The target is the bacterial NADH dehydrogenase (ubiquinone) 24 kDa subunit.

Target sequence: MNCENNYKKNMFSELDTFISELETKDGELISVLHKAQDMFGYLPVEVQEFIGEKMGIPISEIYGVITFYSFFTTTPKGEHPISVCMGTACYVNGSETILNELTRELGVKVGETTNDGKFSIDVLRCIGACGMAPIIKIGNKTYGRVEAEQVKHILKEYE

Starting minibinder: GSRRRRLRREVYKLFYKIFKMLRRDGNYEMLREFKDYMNEAARKGYSLEEILKGLKEFLEEVEEMRRERRRQ

Modelled complex:
């Protein structure tokens, strides 16, 4: 067996333990979905099926919750997730231009992941460093005072 | 801490309860209002306490509508 398959088995076992340790399953679907997304990074159909089986909830109801509540996603994040700050300070300092340049360079829209799985783009409202606007975050690294012409060079750091 | 975790869990339980009631009733107008409220709460950065209060108020509206339908 490869390491990826063993890793998935361990995550499903951990999720099973979390569900089994709930005092009651009644009303806990959102909590379980959050736990699962924290563990798996997203909610693919196989995770939804597992949760439905363990909680006795039809998968159509689970999918309905997932599509209603925008925090959840069924699409895997990129290896290097990009977050563009769209808070007021960043917006007035040109964060929309930065976002447009990112979507142009990567060929994807907000909420999407590149075909090679390398990057994904999302937006956030504030990361607590507004004095450095405009701000983007890639993985764990924060870039401040970003200019549109720098975007291509910043992305090269992740080749 | 533990208080924040308890509030978050209460918010999740109440969210799911309201969602199920409205979906089961086929009340898509109130489902849209509920979604708009949750999006507004996220956009304005409401605290867990503020969200929970709003969810309780929304639940009261849903329950009143359900009582009115039963009277008819």

Every structure and every shift in binding described here is a computed prediction, not a measurement.

The first design makes three changes in the binder's first helix, K13R/F19Y/K20R. At the start, K13 forms a salt bridge with target E28, F19 lies against target G64, V65 and F68, and K20 grazes target E61. For binding, the trio is predicted to be beneficial, and it becomes the working design. R13 keeps the bridge, Y19 stays on V65 and F68, and R20 pairs with target D26. Binder L31 also meets F68. The added charge pair may help, though no single change can claim the credit.

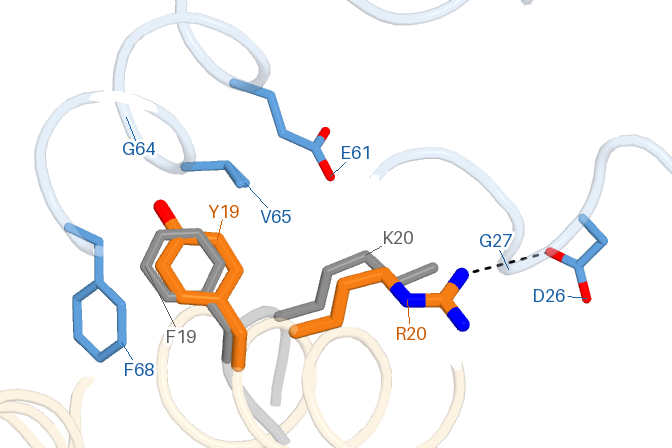
F19Y and K20R near target D26, E61, V65 and F68, with old side chains in gray, new ones in orange and target residues in blue. Dashes in these pictures mark polar contacts in a single prediction; the description keeps to bonds found in a majority of the models.

Next comes Y16F/R20N/F34Y. Binder Y16 nestles among target G27, L29, I30 and V65 and hydrogen-bonds to E61. R20 pairs with target D26, and F34, in the second helix, leans on target F68. Against the working design, this one likely loses on binding by a wide margin and is dropped. No reliable bound arrangement emerges. Removing both the tyrosine hydroxyl and the arginine charge could cost two polar anchors.

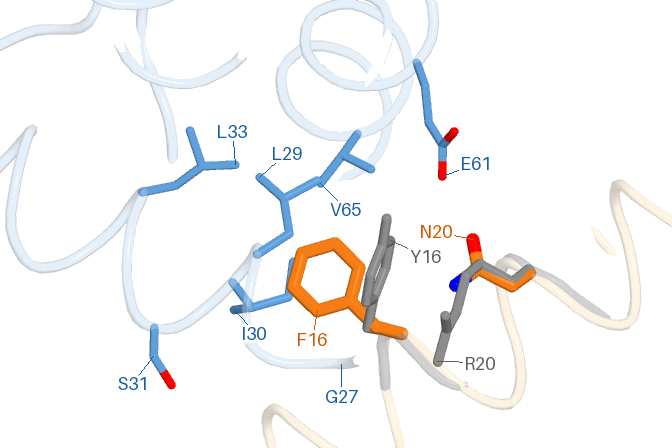
Y16F and R20N overlaid on the earlier pose, near target G27, L29, I30, E61 and V65.

Y12F/K44E alters binder Y12, which rests on target I30, S31 and H34 and hydrogen-bonds to that histidine, and binder K44, which has no lasting partner. Predicted binding improves, and both changes carry forward. F12 keeps the same neighbors without the hydrogen bond, while E44 brushes target R125. The ring seems to be enough at position 12, and an acid may suit the vicinity of R125 better than a lysine does.

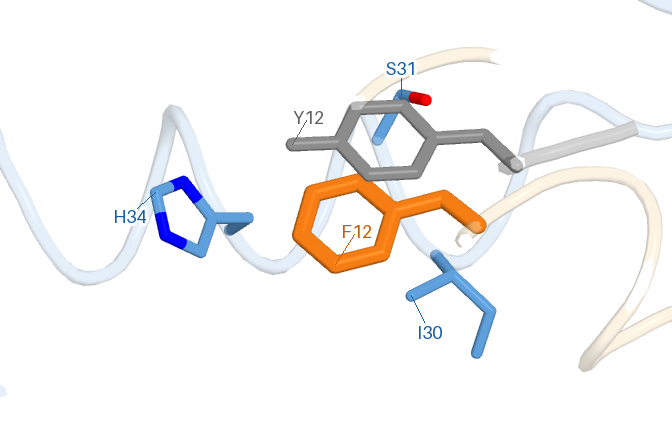
Y12F beside target I30, S31 and H34.

K35Y replaces a second-helix lysine that lies along target F68. The change sharply weakens predicted binding, so K35 stays. The variant cannot be placed on the target with confidence, leaving no contacts to explain the loss. Perhaps a rigid ring fits poorly where a flexible chain could bend around F68.

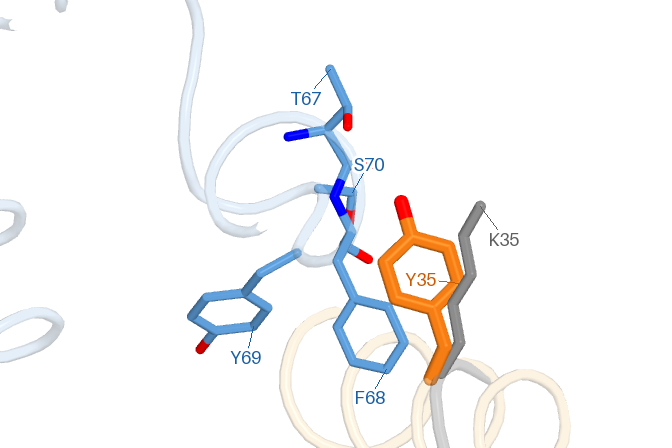
K35Y overlaid on the earlier pose, near target T67, F68, Y69 and S70.

Y19D puts a short acid in place of the binder ring that covers target V65 and F68. This binder is predicted to be looser than the working design and is set aside. D19 touches and hydrogen-bonds to target Y69, and binder F15 and A42 reach target F71. However, F15 leaves target F68, Y16 leaves target V65, and R20 loses its salt bridge. The new contacts apparently cannot make up for uncovering a hydrophobic patch.

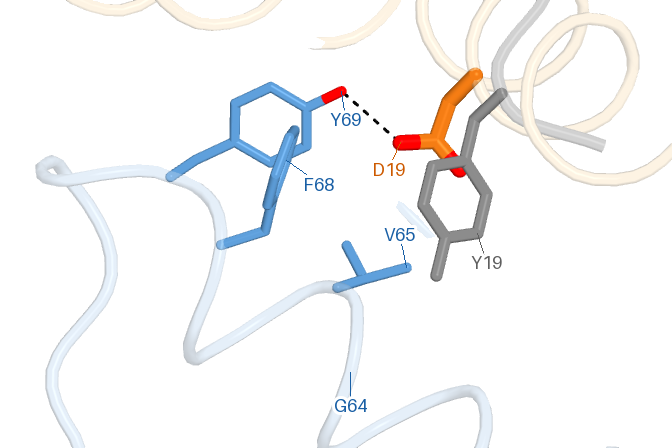
Y19D with target G64, V65, F68 and Y69.

R9Y swaps out a first-helix arginine that sits against target E28. The resulting binder is expected to hold the target less tightly than the working design, so R9 remains. Y9 rests on target S31 instead. A positive side chain probably makes a better neighbor for acidic E28 than a neutral ring does.

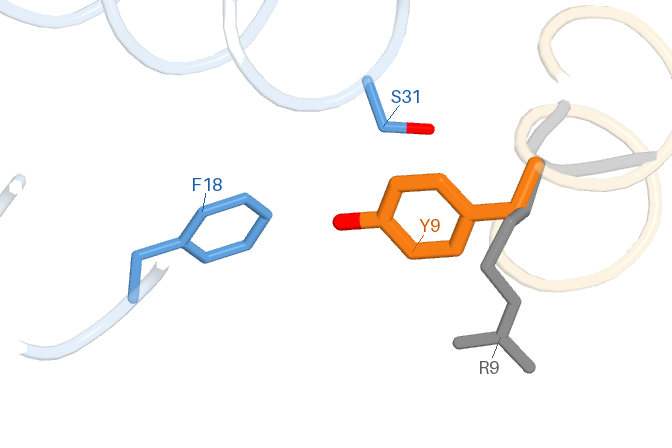
R9Y near target F18 and S31, with the old binder overlaid on the new pose.

F15E/R20F/F34M involves both helices. Binder F15 contacts target I30, F68 and Y69, R20 bridges to target D26, and F34 touches target F68. The combination is computed to be strongly detrimental to binding and is discarded. It yields no trustworthy complex. Burying a charge among hydrophobic groups is usually costly, and giving up a salt bridge may add to the damage.

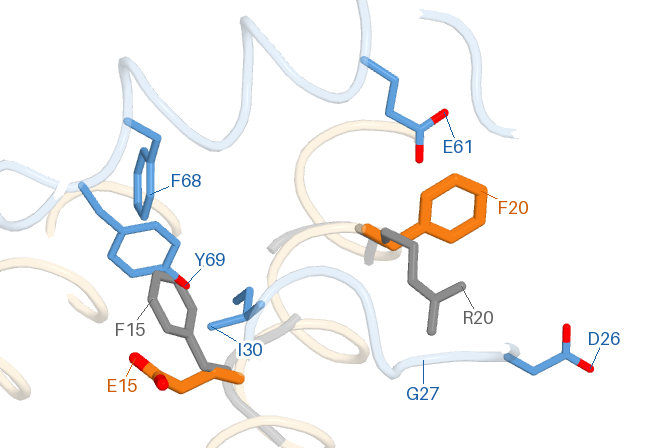
F15E and R20F with target D26, I30, E61, F68 and Y69.

In R8Y/N39D, the outgoing R8 only skims target H34, while N39 hydrogen-bonds to target S70, including its backbone. The prediction has this pair losing heavily to the working design, which stands. Y8 finds no stable partner, and D39 hardly reaches S70. Binder K35 gains a hydrogen bond to the backbone of target F68, but binder M38 comes away from target Y69. A loosened hold around Y69 and S70 could be responsible, though either change might cause it.

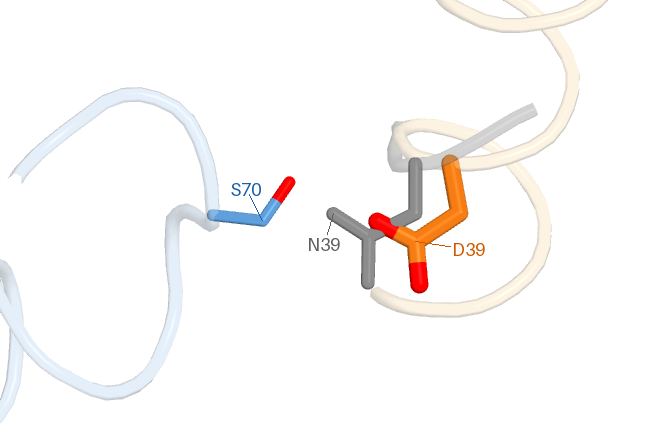
N39D beside target S70, with the old binder overlaid on the new pose.

F12N/Y16M/E44Y replaces the binder ring on target I30, S31 and H34, the tyrosine that bonds to target E61, and the glutamate at the edge of target R125. Modelled binding is greatly reduced, and none of the changes is kept. With no dependable structure, the cause is uncertain, but removing two rings that both touch target I30 plausibly strips away much of the first helix's packing.

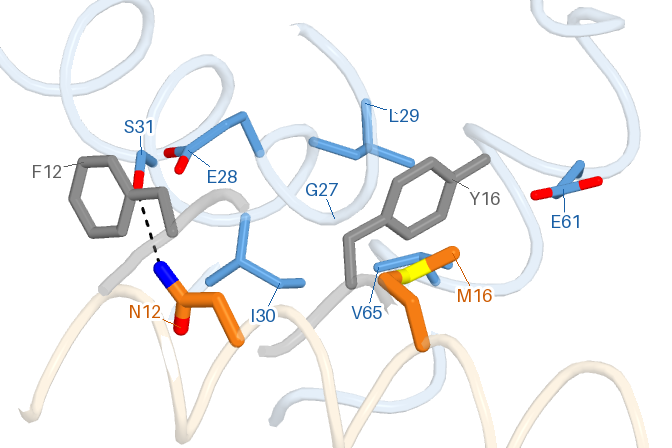
Y16M and F12N among target G27, L29, I30, S31, E61 and V65.

F15Y/Y19F adds a hydroxyl to the binder ring on target I30, F68 and Y69, and removes one from the ring on target V65 and F68. The exchange severely weakens computed binding, so the working design is unchanged. Where this variant would sit is unclear. Position 15 may lack room for a hydroxyl, or position 19 may benefit from one in a way its contacts do not reveal.

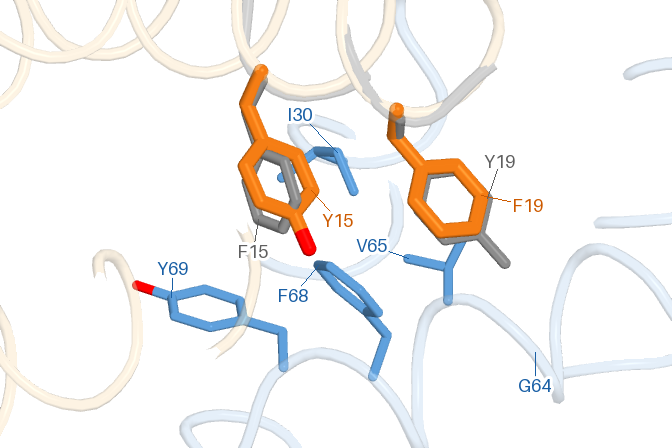
Y19F and F15Y overlaid on the earlier pose, near target I30, V65, F68 and Y69.

F15M, on its own, trades that same ring on target I30, F68 and Y69 for a flexible hydrophobic chain. The binder is predicted to be tighter, and it becomes the working design. M15 keeps I30 and Y69, exchanges F68 for target F71, and makes a backbone hydrogen bond with Y69. Elsewhere, binder E44 gains a hydrogen bond to target T88, while N39 loses its bond to the backbone of target S70. Methionine probably molds to this aromatic surface better than a stiff ring can.

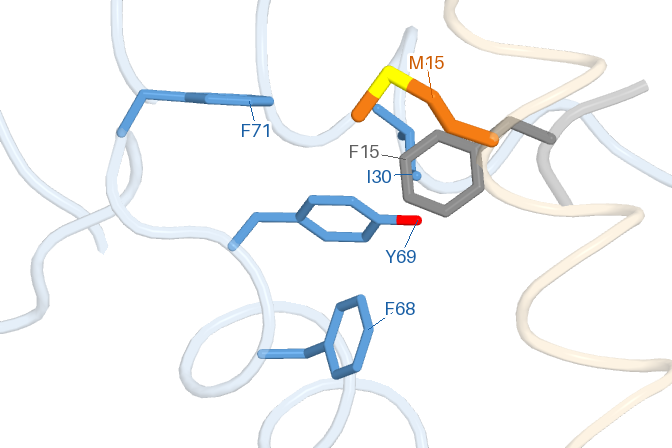
F15M with target I30, F68, Y69 and F71.

R8N/R9Y/Y16F alters binder R8, in glancing contact with target H34; R9, now salt-bridged to target E28; and Y16, hydrogen-bonded to target E61. This binder is expected to hold on far less tightly and is left behind. N8 has no consistent contact, Y9 moves to target S31, and F16 keeps the tyrosine's packing without its hydrogen bond. Binder R20 picks up a bridge to E61, but E44 lets go of target T88. The lost polar links likely matter, in line with the earlier result for R9Y alone.

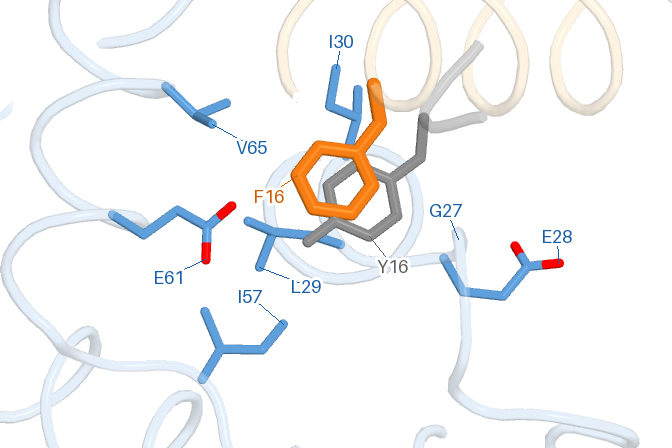
Y16F among target G27, L29, I30, E61 and V65.

Y46K changes a binder loop residue that has no regular contact with the target. Its predicted effect on binding is about neutral, and Y46 is retained. K46 finds no partner either. The hydrogen bond from binder E44 to target T88 disappears, which suggests that this bond contributes little.

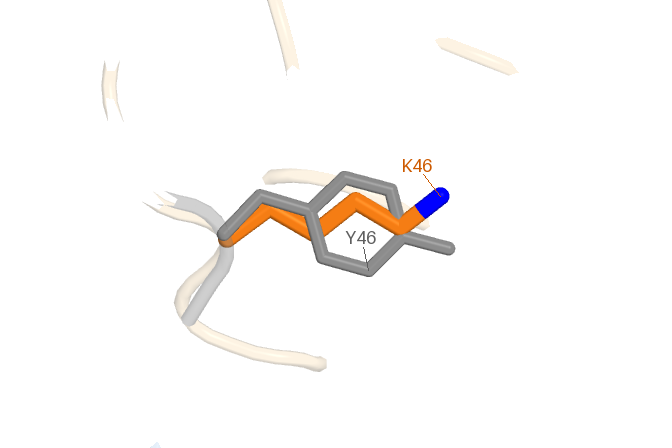
Y46K, with no target residue close enough to be drawn.

N39D/A41M changes two second-helix residues that now only graze the target, N39 at S70 and A41 at R125. The pair likely ties with the working design on predicted binding and is not adopted. D39 hydrogen-bonds to S70, M41 makes no lasting contact, and binder K35 bonds to the backbone of target F68. Aspartate thus seems tolerable here, so the loss with R8Y/N39D may reflect R8Y, or the fuller bonding that N39 had at that stage.

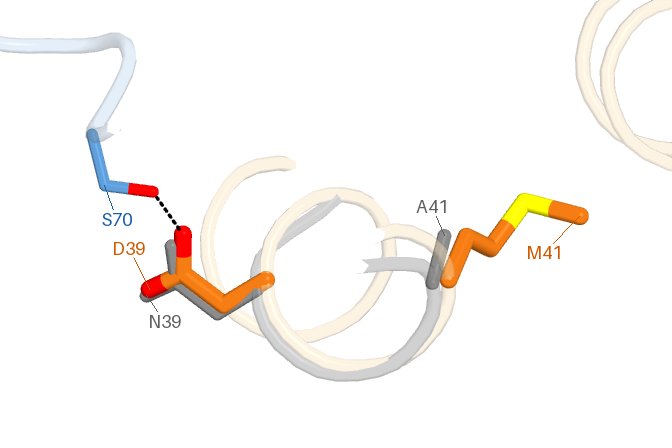
N39D and A41M with target S70.

R13L/Y16A replaces the binder arginine that lies against and pairs with target E28, along with the tyrosine spanning target G27, L29, I30, V65 and E61. Predicted binding falls steeply, and both changes are rejected. No convincing placement on the target is found. Leucine cannot form a salt bridge and alanine cannot fill a ring's space, so both could contribute.

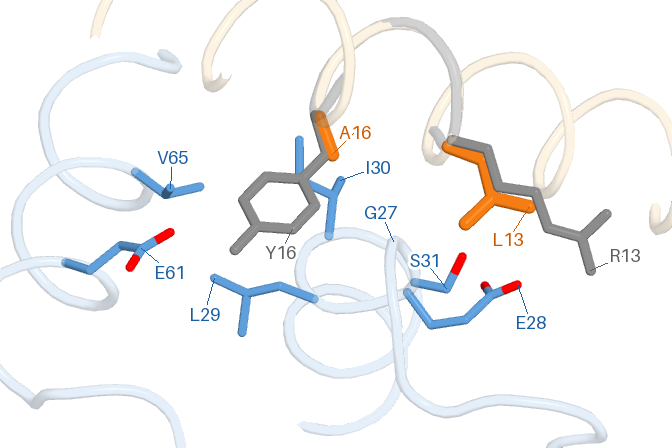
Y16A and R13L overlaid on the earlier pose, near target E28, L29, I30, E61 and V65.

F12L/L31H changes binder F12, which sits on target I30, S31 and H34, and binder L31, which touches target F68. The pair weakens modelled binding and is not carried forward. Both new residues keep the same partners, so the contacts do not explain the drop. Leucine may cover its patch less fully than a ring, or histidine may be too polar beside F68.

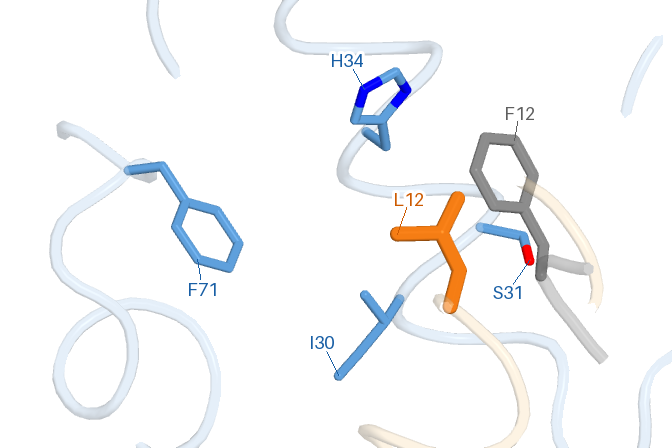
F12L near target I30, S31, H34 and F71.

The best design overall carries Y12F/K13R/F15M/F19Y/K20R/K44E. It is predicted to bind far better than the starting binder, with a confidently modelled interface.

Final sequence: GSRRRRLRREVFRLMYKIYRMLRRDGNYEMLREFKDYMNEAAREGYSLEEILKGLKEFLEEVEEMRRERRRQ

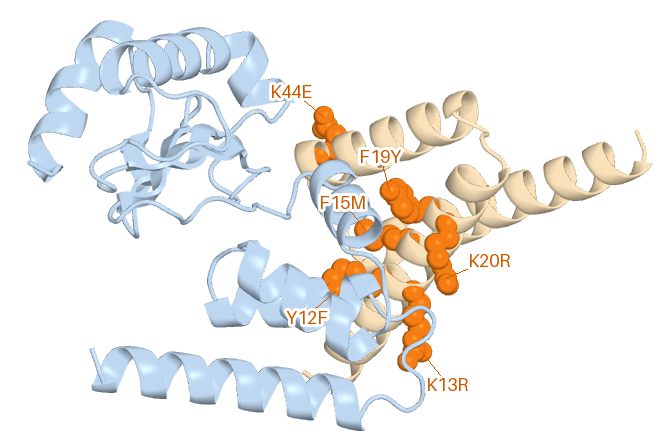
The whole final complex, with the target in pale blue, the binder in pale orange and side chains that differ from the start as orange spheres.

For this target, the predictions favor a hydrophobic stripe along the binder's first helix. Position 12 suits an aromatic ring against target I30, S31 and H34, apparently with no need for a hydroxyl. Position 15 does better with methionine than phenylalanine against target I30, Y69 and F71, the one gain traceable to a single change. Position 19 favors a ring, tyrosine in the best design, over target V65 and F68. Tyrosine at 16 combines packing with a hydrogen bond to target E61, and every design that replaces it fares far worse, though always with other changes alongside.

Beside that stripe, the predictions favor positive charge facing the target's acidic loop, with binder R9 and R13 on target E28 and binder R20 on target D26. From the second helix, binder L31, F34, K35 and M38 supply nonpolar surface around target F68 and Y69. Binder positions 39, 41 and 46 look more forgiving.

The clearest things to avoid are aspartate at binder position 19 and tyrosine at 9 or 35, each predicted to hurt on its own. Combined changes also argue, less directly, against smaller side chains at 12 or 16 and against adding polar groups at 15, 31 or 34, where the binder meets the target's aromatic rings.